# Reshaping a minibinder against a STAS/SEC14 protein

The surface covered by this minibinder was a helical patch on a STAS/SEC14 domain-containing protein from the Bacteroidota/Chlorobiota group, where aromatic and aliphatic side chains lay among polar and charged ones. The 76-residue binder met it with three helices.

Target sequence: MKYRINFQISGDFLKVELSGNYPLDKFKEISGDIDKVIDENGISKVLVDLRSFEGRFGVFDGITHIENFREESKLLQFAILDMPMNKEKNDFFENASFNRGYKVLFFYSEIEAKKWLGVENAGEFERVLEKEY

Starting binder sequence: SNAEEFEKLFNILLPLMNQMPSDEAARLLEEVFEKAEKKGISLLDVHKIIVEVKEKNPDAPVSKLLKLVIEEIEEQ

Structure prediction before any mutation:
């Protein structure tokens, strides 16, 4: 089972692209990699693109993830780009995140996600990290 | 809106997750939502089923409660 993570940066904007199959036991490692890139590069705006990624949190893995959000993440905006078939669970996670002070929204249009982040004119990206698992 | 009901679901699930051995909790709760998804049962309806089962079984241990929820889902 293989998946790929690609990290690209433009100023304070981080784009994370996930593709392939998601082994659920690796989510903590993925989250840690994202946090490390955020901290090392002064990121304040994150787009996570899940549209080519298979597998998603079940309800309980999502609750666990939200309960383990670090306080520093309250300063950030996270736009999660997903497929419409996942909307009900995404609405549940979005609501839970916002109720706990985290600015996490799910989008089904890259244009709308970038508009919310205020990065629709982000230009040149620097690839910072690419990993296969 | 669904926002209030989603928060109620979150708040009912979190204590259940914390009251069981972690592997049993993960297995039973995964089964609840996996079976509900296969049956086309919404998260809001799963919440209603959990509330109803809890009301009928106020003293049931959490693992028994979740097994009853699974049975109810399978009967849909």
């Amino acid at each position: 089972m293989k998946y790929r993570i690609n990290f690209q940066i433009s100023g304070d904007f981080l784009k994370v692209e996930l593709s392939g199959n998601y082994p659920l036991d690796k989510f903590k490692e993925i989250s840690g990699d994202i946090d490390k890139v955020i901290d090392e590069n002064g990121i304040s705006k994150v787009l996570v693109d899940l549209r080519s990624f298979e597998g998603r949190f079940g309800v309980f893995d999502g609750i666990t993830h939200i309960e383990n959000f670090r306080e520093e993440s309250k300063l950030l905006q996270f736009a999660i780009l997903d497929m419409p078939m996942n909307k009900e669970k995404n609405d549940f996670f979005e609501n839970a995140s916002f109720n706990r002070g985290y600015k996490v929204l799910f989008f089904y249009s890259e244009i709308e996600a970038k508009k919310w982040l205020g990065v629709e004119n982000a230009g040149e990206f620097e690839r910072v990290l690419e990993k296969e698992y | 809106s669904n926002a209030e009901e989603f928060e109620k679901l979150f708040n009912i699930l979190l204590p259940l997750m914390n009251q069981m051995p972690s592997d049993e909790a993960a297995r039973l709760l995964e089964e609840v939502f996996e079976k509900a998804e296969k049956k086309g049962i919404s998260l809001l309806d799963v919440h209603k089923i959990i509330v109803e089962v809890k009301e009928k079984n106020p003293d049931a241990p959490v693992s028994k409660l979740l097994k009853l929820v699974i049975e109810e889902i399978e009967e849909q």

Each design made substitutions in the parent, the best binder up to that point. Nothing was measured: all structures were predicted, and all outcomes came from computed ratings of their interfaces.

## 1. E7R

The binder's Glu7, on helix 1, formed a hydrogen bond with target Asn99 and a salt bridge with Arg100. With arginine there, predicted affinity decreased sharply. The binder could not be placed reliably, perhaps because attraction to Arg100 had become repulsion.

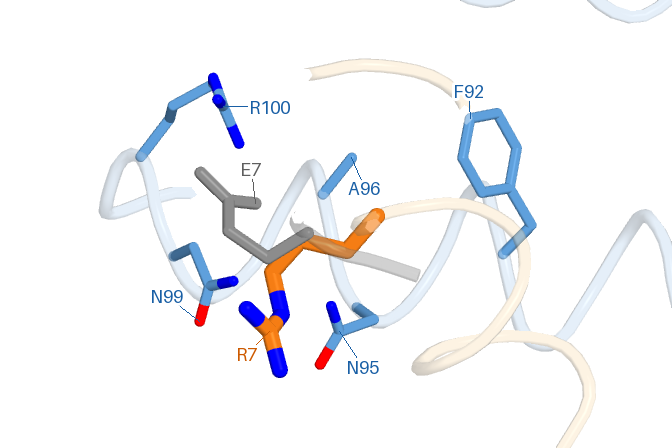
E7R is overlaid on the parent's pose near target Asn99 and Arg100, with the old side chain gray, the new one orange and target residues blue. In every panel, a dashed line is a polar contact in that particular model; only those that persist from model to model count as bonds in the text.

## 2. F10I and M17F

On binder helix 1, Phe10 lay against target Ile63, Glu67, Phe92, Ala96 and Arg100, while Met17 met Phe60 and Ile63. The pair underperformed badly in silico, leaving the binding mode uncertain. Isoleucine may not have filled the ring's space, though either substitution could have been responsible.

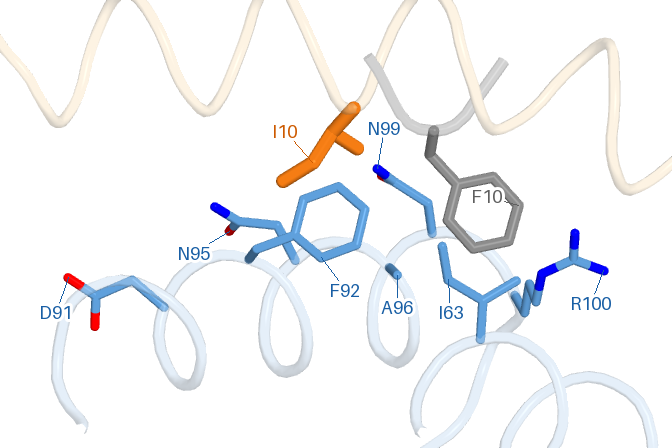
F10I is shown among target Ile63, Phe92, Ala96 and Arg100.

## 3. L43N

Leu43, on binder helix 3, rested against target Glu88 and Phe92, with a backbone hydrogen bond to Glu88. Asparagine was predicted to be strongly deleterious. No dependable complex emerged; a polar amide probably made a poor partner for the aromatic ring.

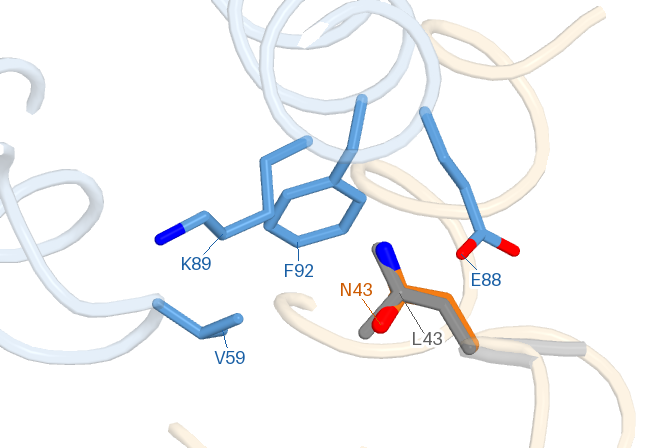
L43N is superimposed on the parent's pose beside target Glu88 and Phe92.

## 4. A3V and E7I

Binder Ala3, early in helix 1, made a backbone hydrogen bond to target Asn95, and Glu7 engaged Asn99 and Arg100. The modelled interface deteriorated severely, and the binder's position became unclear. Isoleucine's inability to make glutamate's polar bonds was a plausible cause, although valine may have contributed.

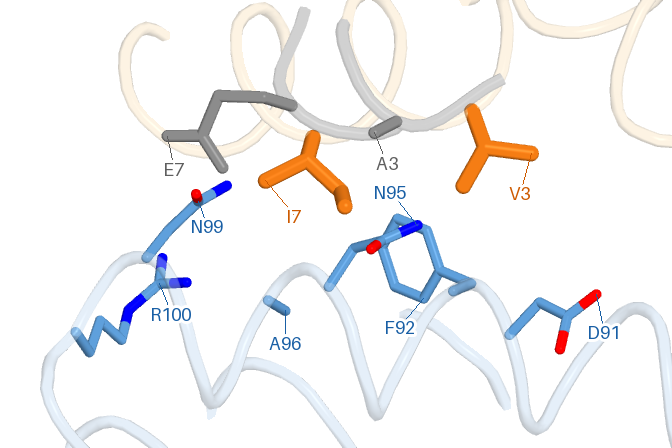
A3V and E7I appear with target Asn95, Asn99 and Arg100.

## 5. L9S and L14E

The binder's helix 1 leucines, Leu9 and Leu14, touched target Phe92 and Glu67, respectively. This design was far inferior by the score and had no trustworthy placement. Serine may have uncovered Phe92, the new glutamate may have repelled Glu67, or both.

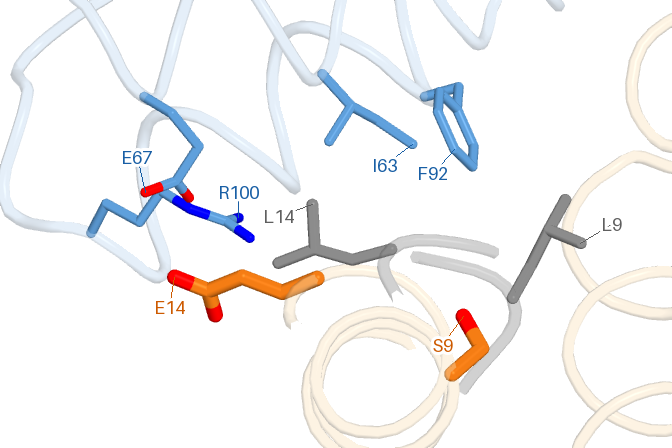
L9S and L14E are drawn with target Glu67 and Phe92.

## 6. F6V

Phe6, on binder helix 1, leaned against target Asp91, Phe92 and Asn95. Predicted affinity decreased with valine, which kept Phe92 and Asn95 but exchanged Asp91 for Ala96. Elsewhere, binder Phe10 lost target Phe92, Ala3's hydrogen bond moved to Asn99, and binder Ala25 reached target Phe60. The smaller side chain apparently let the binder shift.

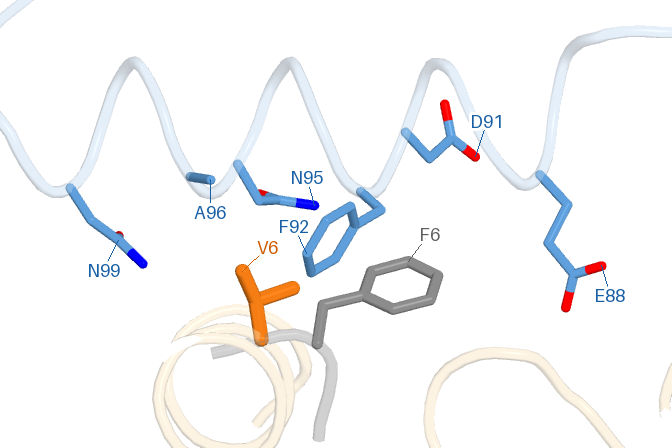
F6V is shown beside target Asp91, Phe92, Asn95 and Ala96.

## 7. E7S

Serine replaced binder Glu7, the partner of target Asn99 and Arg100. The design underperformed heavily in silico, and its docking was unresolved. Although polar, serine was probably too short, and it lacked the charge for a salt bridge.

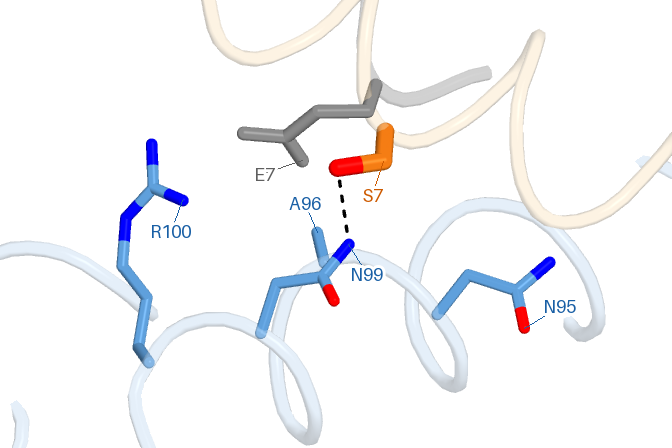
E7S appears near target Asn99 and Arg100.

## 8. M17F and E30D

Binder Met17 contacted target Phe60 and Ile63, while Glu30, on helix 2, sat near the target's similarly charged Asp61. Together, the substitutions were predicted to be highly deleterious. Phe17 retained Phe60 but lost Ile63, and Asp30 grazed Gly58 and Phe60. A rigid ring may have fitted less well than flexible methionine, but this design could not separate the two changes.

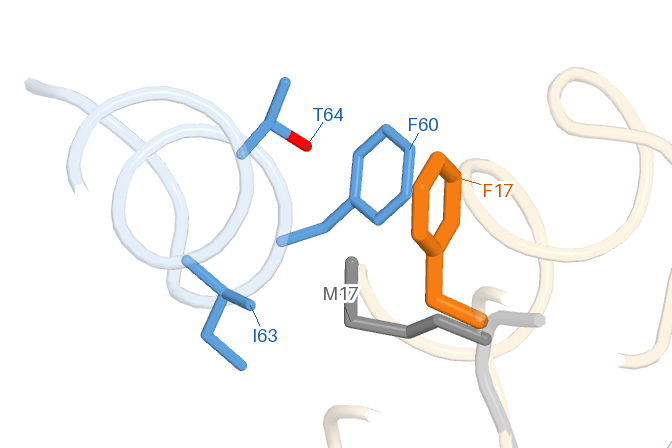
M17F is drawn with target Phe60, Ile63 and Thr64.

## 9. F33L

Phe33, on binder helix 2, covered target Val59. With leucine, the modelled interface deteriorated greatly and yielded no reliable contacts. Leucine preserved the hydrophobic character, so the ring's size or shape probably mattered.

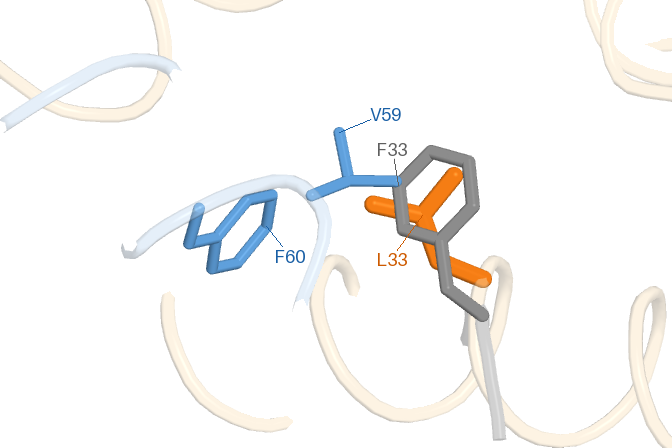
F33L is shown with target Val59 and Phe60.

## 10. L13F

Leu13, on binder helix 1, sat against target Ile63. Phenylalanine brought a steep decrease in predicted affinity. The complex was too uncertain to interpret, though the larger ring may have crowded a snug site.

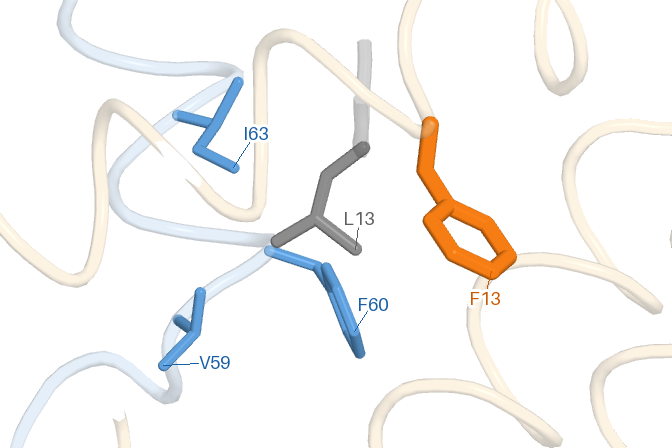
L13F is laid onto the parent's pose near target Val59, Phe60 and Ile63.

## 11. F6Y and L44I

Binder Phe6 contacted target Asp91, Phe92 and Asn95, whereas Leu44, on helix 3, only brushed Glu88. The modelled interface improved, and this design became the parent. Tyr6 kept the same partners, and Ile44 had no consistent target contact. A hydroxyl might have suited the polar surroundings, but the contacts did not explain the gain or assign it to either substitution.

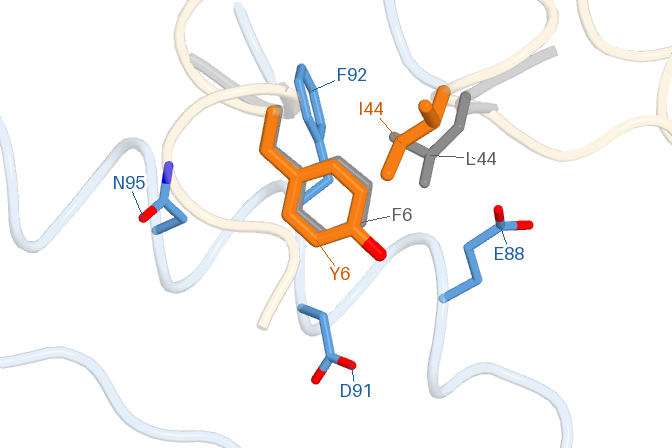
F6Y and L44I appear with target Glu88, Asp91, Phe92 and Asn95.

## 12. F10M and L43K

In the new parent, Phe10 still spanned the target from Ile63 to Phe92 and Arg100, and Leu43 met Glu88, Lys89 and Phe92. The result was markedly inferior by the score, with no settled binding mode. Losing the ring, bringing positive charge toward Lys89, or both could have accounted for it.

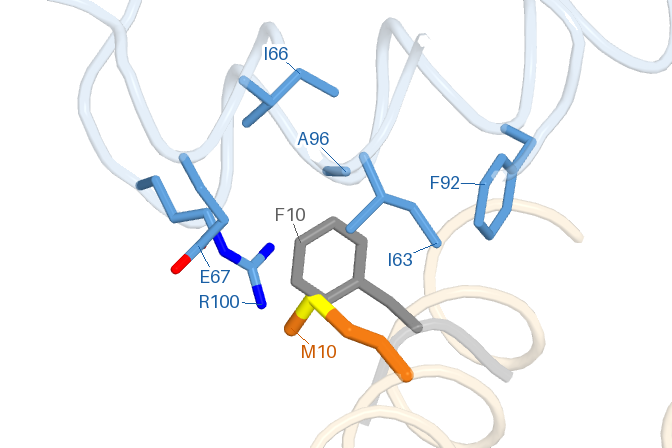
F10M is overlaid on the parent's pose among target Ile63, Glu67, Phe92 and Arg100.

## 13. E7Q

Glutamine offered nearly the shape of binder Glu7, which bonded to target Asn99 and Arg100, without its charge. Predicted affinity decreased greatly. Gln7 merely skimmed Asn95 and Asn99, and binder Phe10 lost target Glu67. The negative charge therefore seemed important for seating helix 1.

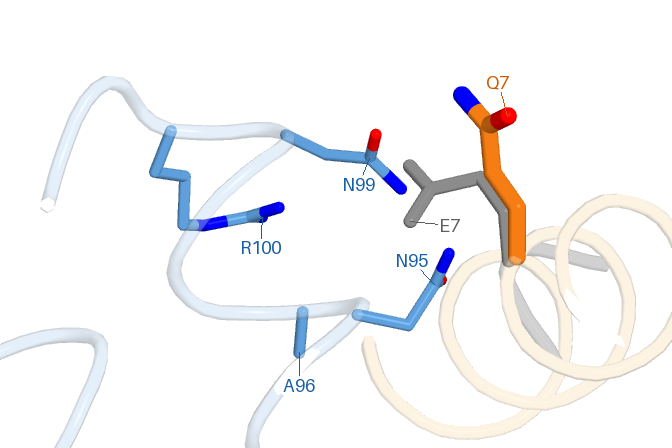
E7Q is shown near target Asn95, Asn99 and Arg100.

## 14. S22K

Ser22, on binder helix 2, made glancing contact with target Phe60. The lysine design outperformed the parent in silico and replaced it. Lys22 also touched Phe60 only lightly, but binder Ala25 now nestled against that ring. The benefit may have been indirect, through a small adjustment of helix 2.

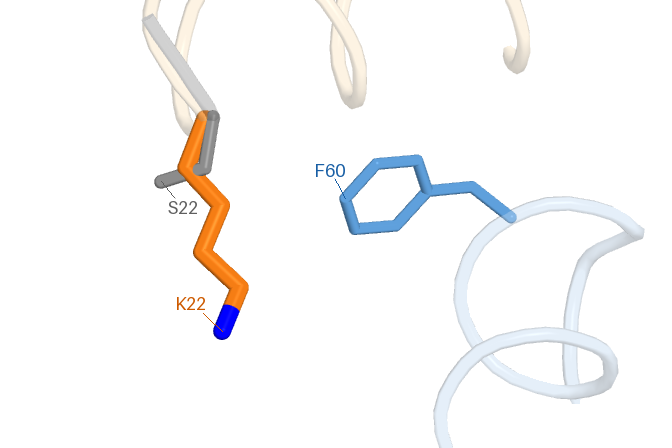
S22K is drawn beside target Phe60.

## 15. A3P and L29G

Binder Ala3 had its backbone hydrogen bond to target Asn95, and Leu29, on helix 2, pressed against Phe60. The combination was predicted to be severely deleterious, and the binder's orientation was left in doubt. Both proline and glycine can destabilize helices, and glycine also left no side chain for Phe60, so either may have hurt.

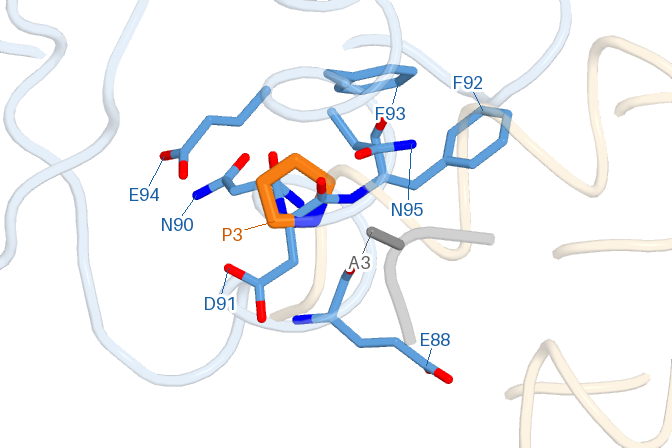
A3P is superimposed on the parent's pose near target Asp91 and Asn95.

## 16. L9K and M17W

Binder Leu9 adjoined target Phe92, and Met17 lay across Phe60 and Ile63. This design underperformed by a wide margin in silico and gave no credible arrangement. Charge beside Phe92 and excess bulk beside Phe60 were both possible causes.

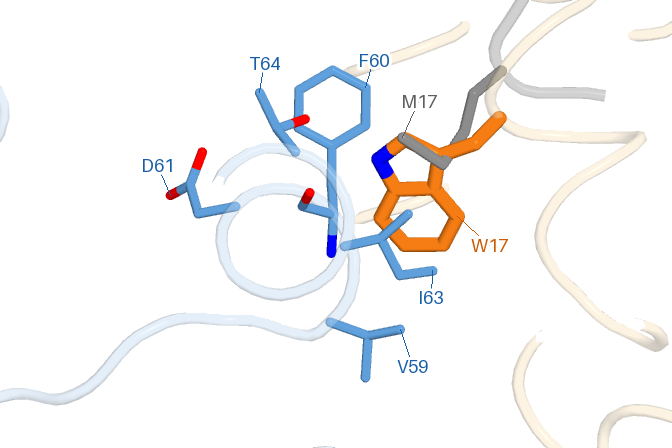
M17W is laid onto the parent's pose beside target Phe60 and Ile63.

## 17. E30D

In this parent, Glu30 had no persistent contact with the target. Shortening it to aspartate was predicted to be neutral, and the parent was kept. Asp30 only brushed target Gly58, Val59 and Phe60, consistent with a peripheral role. This pointed to M17F as the likelier problem in design 8, although the parent had since changed.

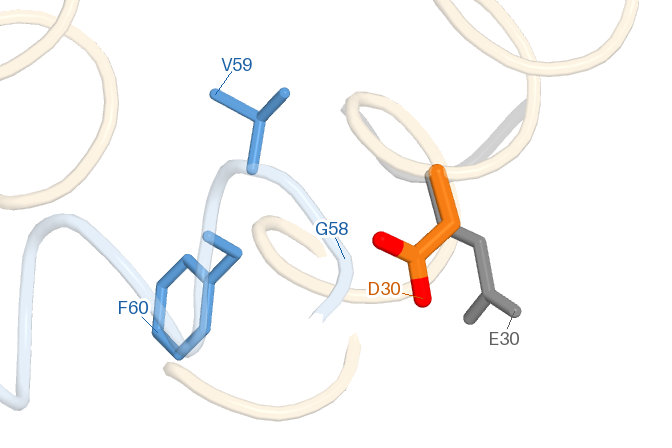
E30D appears with target Gly58, Val59 and Phe60.

## 18. L29V

Valine replaced binder Leu29, which rested on target Phe60. The modelled interface deteriorated drastically, and the binder could not be positioned with confidence. Valine, like the glycine tried earlier, is shorter and less suited to helices, so lost reach or helix stability may have been responsible.

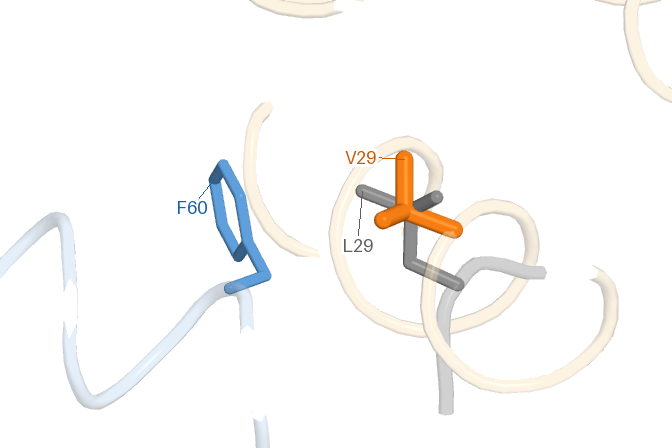
L29V is shown beside target Phe60.

## 19. E7D

Aspartate kept the charge of binder Glu7, the link to target Asn99 and Arg100, on a side chain one carbon shorter. It was far inferior by the score. Asp7 retained the hydrogen bond to Asn99 but lost both the close packing there and the salt bridge. Charge apparently needed sufficient reach as well.

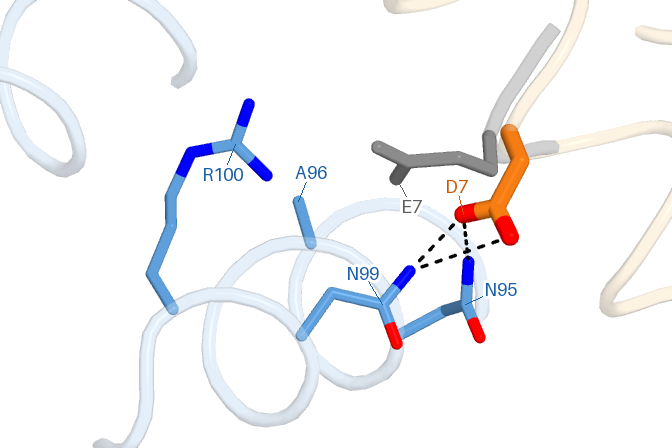
E7D is drawn near target Asn99 and Arg100.

## The resulting binder and the target's preferences

The best binder was design 14, carrying F6Y, S22K and L44I. It far outperformed the starting design in silico, and its interface was predicted with confidence.

Final binder sequence: SNAEEYEKLFNILLPLMNQMPKDEAARLLEEVFEKAEKKGISLIDVHKIIVEVKEKNPDAPVSKLLKLVIEEIEEQ

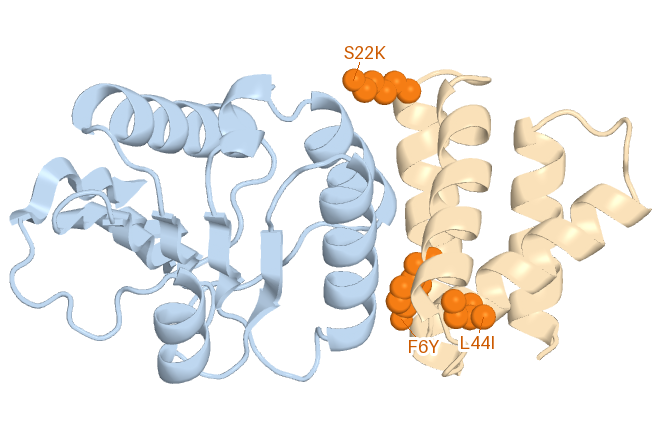
The final complex is shown with the target pale blue, the binder pale orange and the side chains that differ from the start as orange spheres.

The predictions most clearly favored glutamate at binder position 7, facing target Asn99 and Arg100. Reversing its charge, removing that charge or shortening the side chain was heavily penalized. At position 6 they favored an aromatic ring against target Asp91, Phe92 and Asn95, though tyrosine was tested only alongside L44I.

Most of the remaining interface was hydrophobic on the binder's side. Single substitutions supported keeping binder Leu13 against target Ile63, Leu29 against Phe60, Phe33 against Val59 and Leu43 against Glu88 and Phe92. Binder Phe10 and Met17 also appeared worth preserving, as did Ala3, Leu9 and Leu14, but that evidence came only from paired substitutions.

The room for change lay at the binder's edges, where lysine was favored at position 22 and either acidic residue served at 30. Within the hydrophobic patch, the predictions favored avoiding polar or charged replacements, and even seemingly conservative changes of size or shape.